User: The target is a bacterial Mrr-like N-terminal domain-containing restriction system protein, with this sequence: MAIPPNAAIESELLALLATSPNGRIRTADAYDELAELHPELTVEERTLRFRESASQWANRVQFCRQHLVERGFIYPAGEGPHPNRGVWIITAAGREFQSCLV
The starting minibinder is: MLNVSKETYELMEEVMFDILDEGFHEKHYEKMYKLMKEHNVTLEQAVEVMQIAGKEYYGPDGKEPNEFAKKLTEARTNDFIEWYKEKEEEEAQ
Where do they meet?

Model: The binder's first helix lies against target Arg85, its third against Arg26, Thr27 and Ala28, and its fourth along Tyr31, Ser53, Ala54 and Ala58. Every structure here, and every gain, loss or lack of change, is computed rather than measured.

User: What does mutating the binder with N66T+D79N do?

Model: This candidate is predicted to be strongly beneficial and becomes the parent sequence. In a binder loop, Asn66 hydrogen-bonds to target Asp32, whereas Thr66 rests against target Ala28, as binder Ala69 now does too. On the fourth helix, Asp79 lies against target Ser53, while Asn79 only grazes Ala54. Threonine's methyl group may suit the small nonpolar patch, but neither mutation can be credited alone.

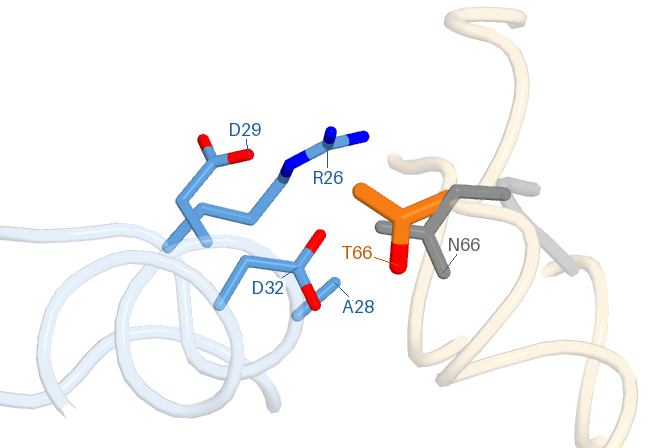
N66T is shown near target Arg26, Ala28, Asp29 and Asp32, with the old side chain gray, the new one orange and target residues blue. Only one of the repeated predictions is pictured each time, with dashes for its possible hydrogen bonds; a bond that most other predictions lack is treated as absent in the text.

User: What about D18E+N79K?

Model: The pair is predicted to be strongly deleterious, with no reliable bound structure. Binder Asp18, on the first helix, forms a salt bridge with target Arg85 that a longer acid might misalign. Lys79 could bring positive charge near target Arg49. Either might be responsible.

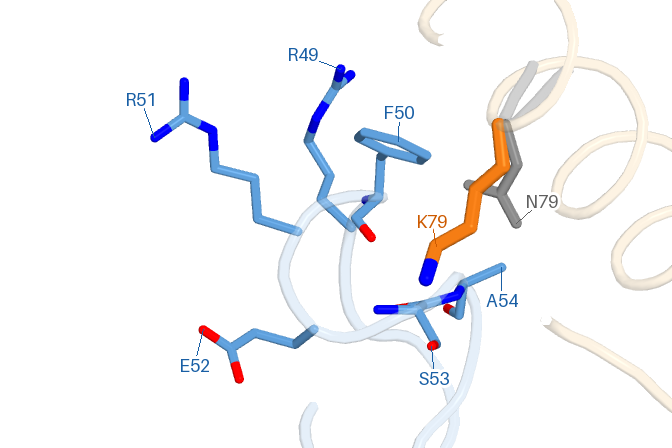
N79K is overlaid on the parent pose near target Arg49, Glu52, Ser53 and Ala54.

User: And G23A+A69Q?

Model: These are predicted to be highly deleterious, leaving the binder's placement uncertain. Its loop residue Gly23 just brushes target Gln62, and Ala69, on the fourth helix, sits against target Ala28. Glutamine may crowd that contact, or alanine may strain the loop.

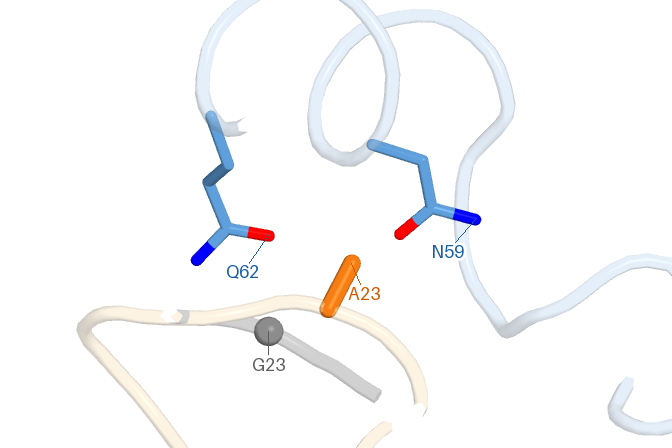
G23A is overlaid on the parent pose beside target Asn59 and Gln62.

User: How does D21E fare?

Model: It is predicted to be beneficial and joins the parent sequence. On the binder's first helix, Asp21 touches target Ala77 and pairs with Arg85; Glu21 keeps only the salt bridge. The extra methylene may let the charges meet more comfortably, though the contacts alone do not explain the gain.

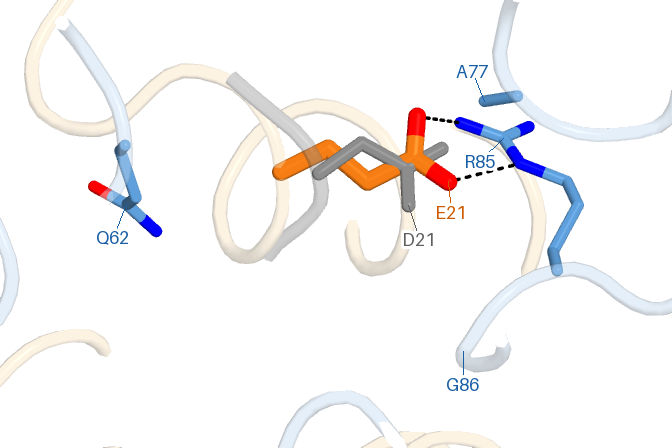
D21E is shown with target Gln62, Ala77, Arg85 and Gly86.

User: What happens with L20F+Y57E?

Model: The combination is predicted to be severely deleterious, and no dependable complex emerges. Binder Tyr57, on the third helix, covers target Thr27, Arg85 and Gly86, a surface glutamate would probably fill poorly. Leu20, on the first helix, hydrogen-bonds to target Gln62 through its backbone, which a bulky phenylalanine might displace.

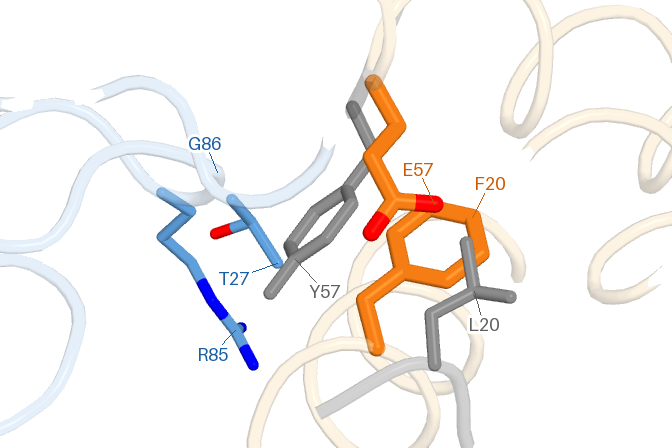
Y57E and L20F are overlaid on the parent pose, with target Thr27, Arg85 and Gly86.

User: What of F17Y+E21D?

Model: This candidate is predicted to be strongly deleterious, with no trustworthy pose. Binder Phe17 lies against target Arg85, and Glu21 pairs with its charge. Since Asp21 is tolerated in the previous parent sequence, the result points to F17Y. The added hydroxyl may lack room or a partner.

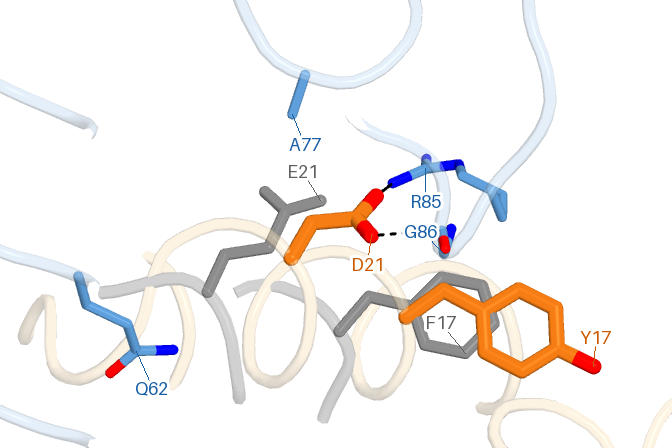
E21D and F17Y are shown with target Gln62, Ala77, Arg85 and Gly86.

User: And G23A+E64D?

Model: Together they are predicted to be highly deleterious, and the docking becomes uncertain. Binder Glu64, in a loop, makes a backbone hydrogen bond with target Arg26, which aspartate could in principle keep. Both candidates with G23A lose their pose, casting suspicion on alanine beside target Gln62, although it never appears alone.

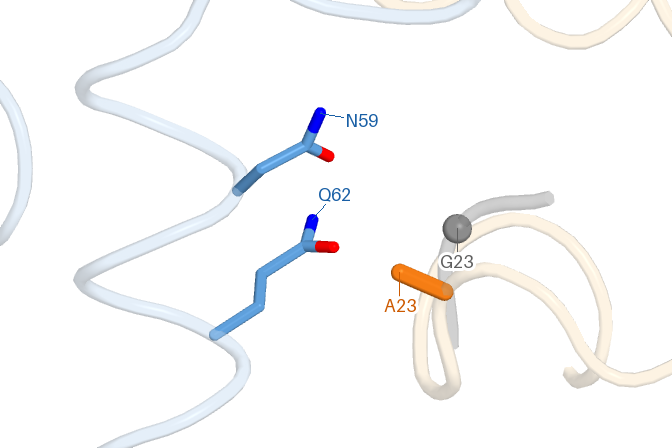
G23A is shown beside target Asn59 and Gln62.

User: What does P65Q+E82K do?

Model: It is predicted to be severely deleterious, with no credible placement. Binder Pro65 only skims target Arg26, and Glu82, on the fourth helix, has no consistent partner, so the contacts explain little. Losing proline may loosen the loop, or the charge reversal may be unfavorable.

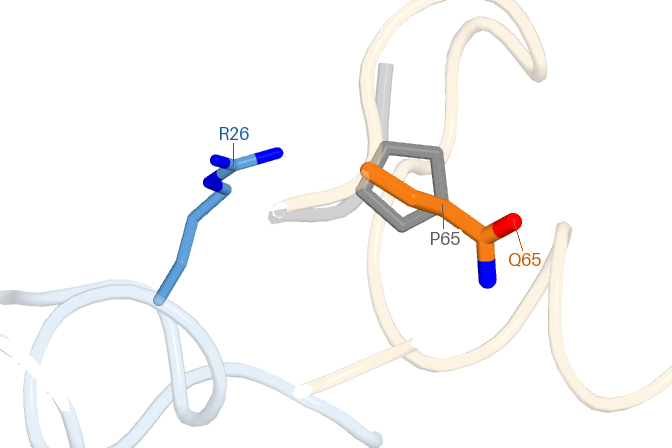
P65Q is overlaid on the parent pose next to target Arg26.

User: How about K63Y?

Model: The mutation is predicted to be deleterious. Lysine and tyrosine at this binder loop position both rest against target Arg26. Elsewhere, binder Glu21 exchanges its salt bridge with target Arg85 for a hydrogen bond to Trp88, which may account for the decline.

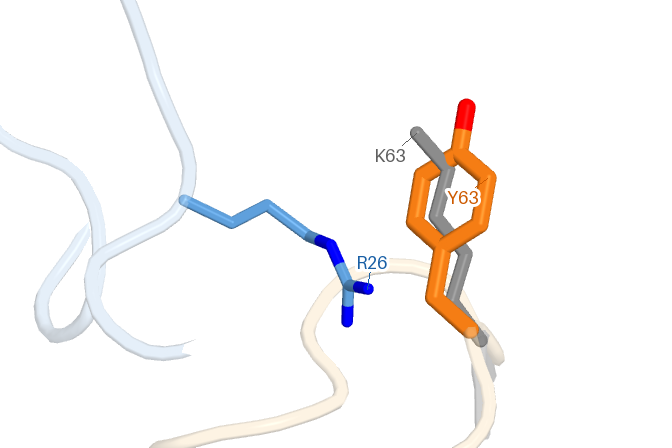
K63Y is shown next to target Arg26.

User: And R76Y?

Model: This one is predicted to be beneficial, so the parent sequence takes it on. On the binder's fourth helix, Arg76 hydrogen-bonds to target Asn59 and Gln62. Tyr76 retains a bond to Gln62 and lays its ring against Ala54. Combining a polar tip with nonpolar packing seems to suit this spot.

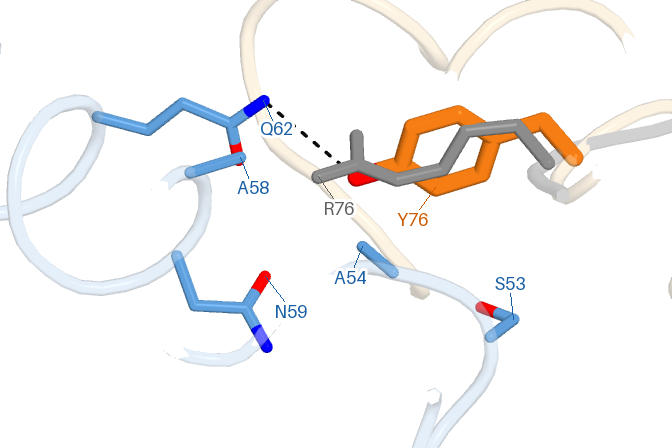
R76Y is shown with target Ser53, Ala54, Ala58, Asn59 and Gln62.

User: What comes of D18N+G23N?

Model: The pair is predicted to be beneficial, and both are carried forward. Binder Asn18 hydrogen-bonds to target Arg85 in place of the salt bridge. Asn23 leans on target Asn59, replacing glycine's backbone bond to Gln62. Binder His25 and Pro60 also gain contact with target Ser53 and Asn84, respectively, while a few other contacts lapse. Asparagine adopts glycine-like backbone angles more readily than alanine, which could explain its tolerance here, but the two mutations' contributions cannot be separated.

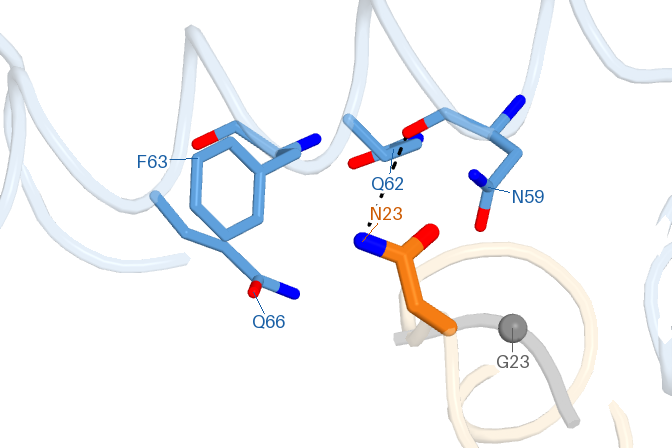
G23N is shown with target Asn59, Gln62, Phe63 and Gln66.

User: What about H25R?

Model: The effect is predicted to be neutral, so the parent sequence stands. On the binder's second helix, His25 lies against target Glu52 and Ser53, with a backbone hydrogen bond to Glu52. Arg25 bonds to target Gln62 instead, apparently an even trade.

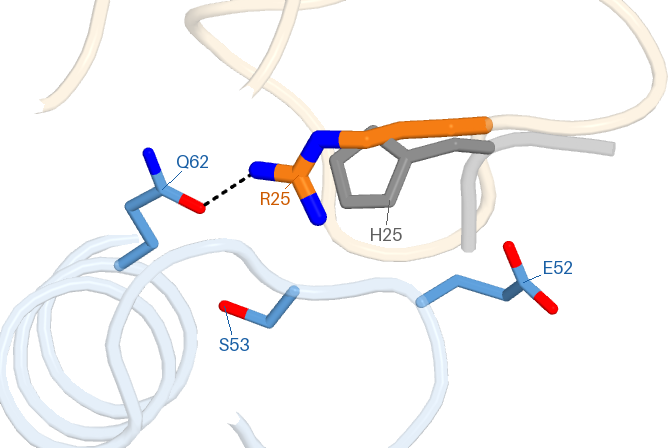
H25R is shown with target Glu52, Ser53 and Gln62.

User: And E64T+A75H?

Model: This candidate is predicted to be strongly deleterious and yields no reliable complex. Binder Ala75, on the fourth helix, just reaches target Ala54, where histidine may be too large. Alternatively, branched Thr64 may distort the loop whose backbone bonds to target Arg26.

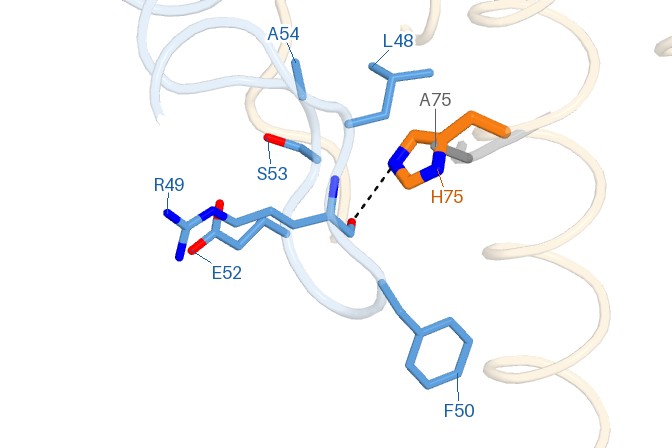
A75H is shown near target Arg49, Glu52, Ser53 and Ala54.

User: How does F68Y do?

Model: It is predicted to be neutral and is not kept. Either ring on the binder's fourth helix nestles against target Tyr31, Arg46, Thr47 and Trp57. Tyrosine adds hydrogen bonds to target Ser55 and the Arg46 backbone, which may merely repay the cost of stripping water from its hydroxyl.

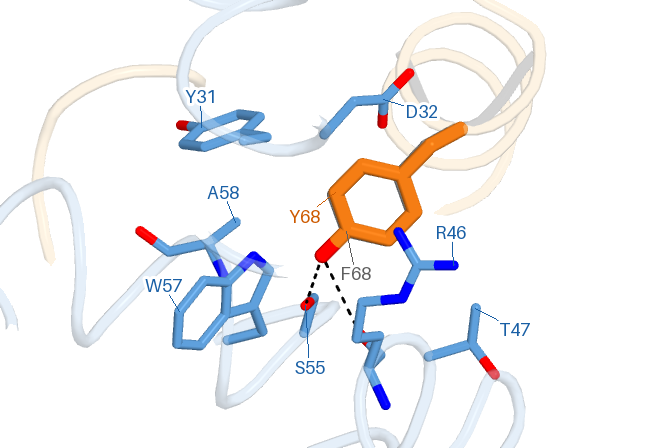
F68Y is shown with target Tyr31, Arg46, Thr47, Ser55 and Trp57.

User: What about E14D?

Model: Shortening this acid is predicted to be neutral, and Glu14 stays. Both side chains reach from the binder's first helix to form a salt bridge with target Arg85, so length seems unimportant here.

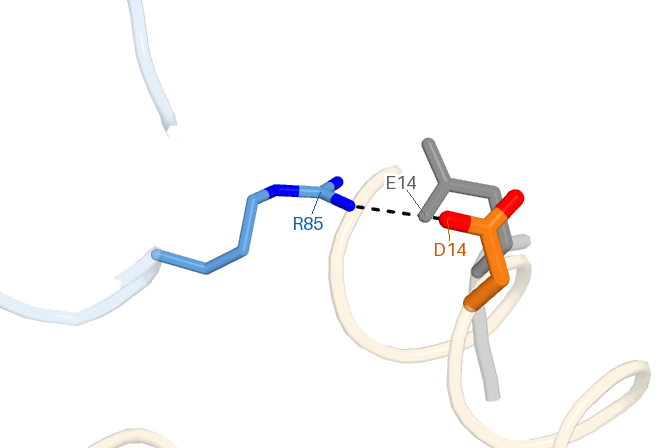
E14D is shown with target Arg85.

User: And E22Y+F68Y?

Model: Again the result is predicted to be neutral, leaving the parent sequence unchanged. Binder Tyr68 repeats its packing and hydrogen bonds. In the loop, Glu22 grazes target Gln66, and Tyr22 only brushes Asn59 and Gln66, probably too lightly to matter.

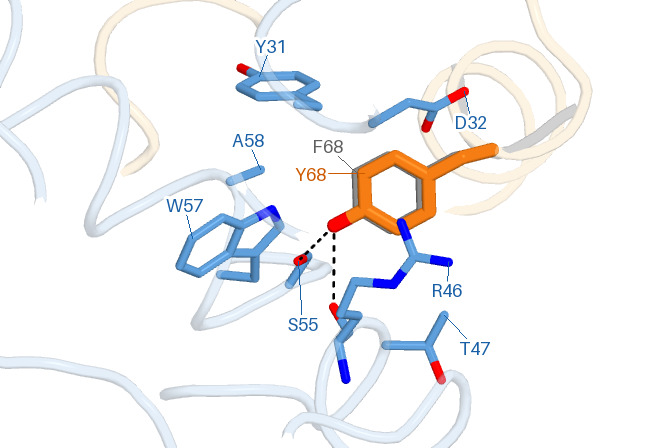
F68Y is shown among target Tyr31, Arg46, Thr47, Ser55 and Trp57.

User: What does L20S do?

Model: It is predicted to be strongly deleterious. Binder Leu20 lightly touches target Tyr31 and Gln62, whereas Ser20 has no lasting contact and the binder adopts a different pose. Leucine may support the binder's own helical packing, which a small polar residue would weaken.

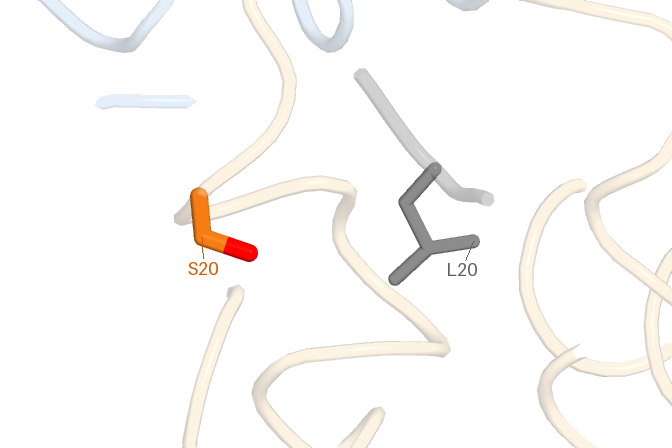
L20S is shown with the parent binder overlaid on the new pose, where no target residue is close enough to draw.

User: Which design comes out best, and what does this target want?

Model: The best carries D18N+D21E+G23N+N66T+R76Y+D79N and is predicted to improve greatly on the start, with a confidently modelled interface: MLNVSKETYELMEEVMFNILEENFHEKHYEKMYKLMKEHNVTLEQAVEVMQIAGKEYYGPDGKEPTEFAKKLTEAYTNNFIEWYKEKEEEEAQ

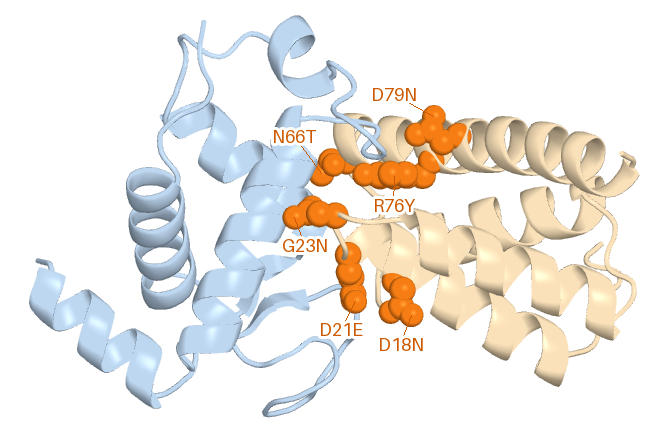
The whole final complex is shown with the target pale blue, the binder pale orange and the mutated side chains as orange spheres.

The predictions favor surrounding target Arg85 with acids and rings: either acid at binder position 14, glutamate at 21, and Phe17 and Tyr57 against it, with Asn18 as a hydrogen-bond partner. Binder Tyr58 and Glu64 hold target Arg26 through backbone hydrogen bonds, while compact Thr66 and Ala69 fit against target Ala28.

Along the binder's fourth helix, they favor an aromatic ring at 68 against target Tyr31 and Trp57, Leu72 against Tyr31 and Ala58, and Tyr76, which in this design meets Ser53 and Ala54. Binder Asn79 and Glu82 offer polar and acidic partners to target Arg49, and Asn23 rests on target Asn59.

The predictions argue against tyrosine at binder position 17 or 63 and serine at 20. Less certainly, since these occur only in pairs, they discourage alanine at 23, bulk at 69 or 75, lysine at 79 or 82, and replacing Tyr57, Glu64 or Pro65.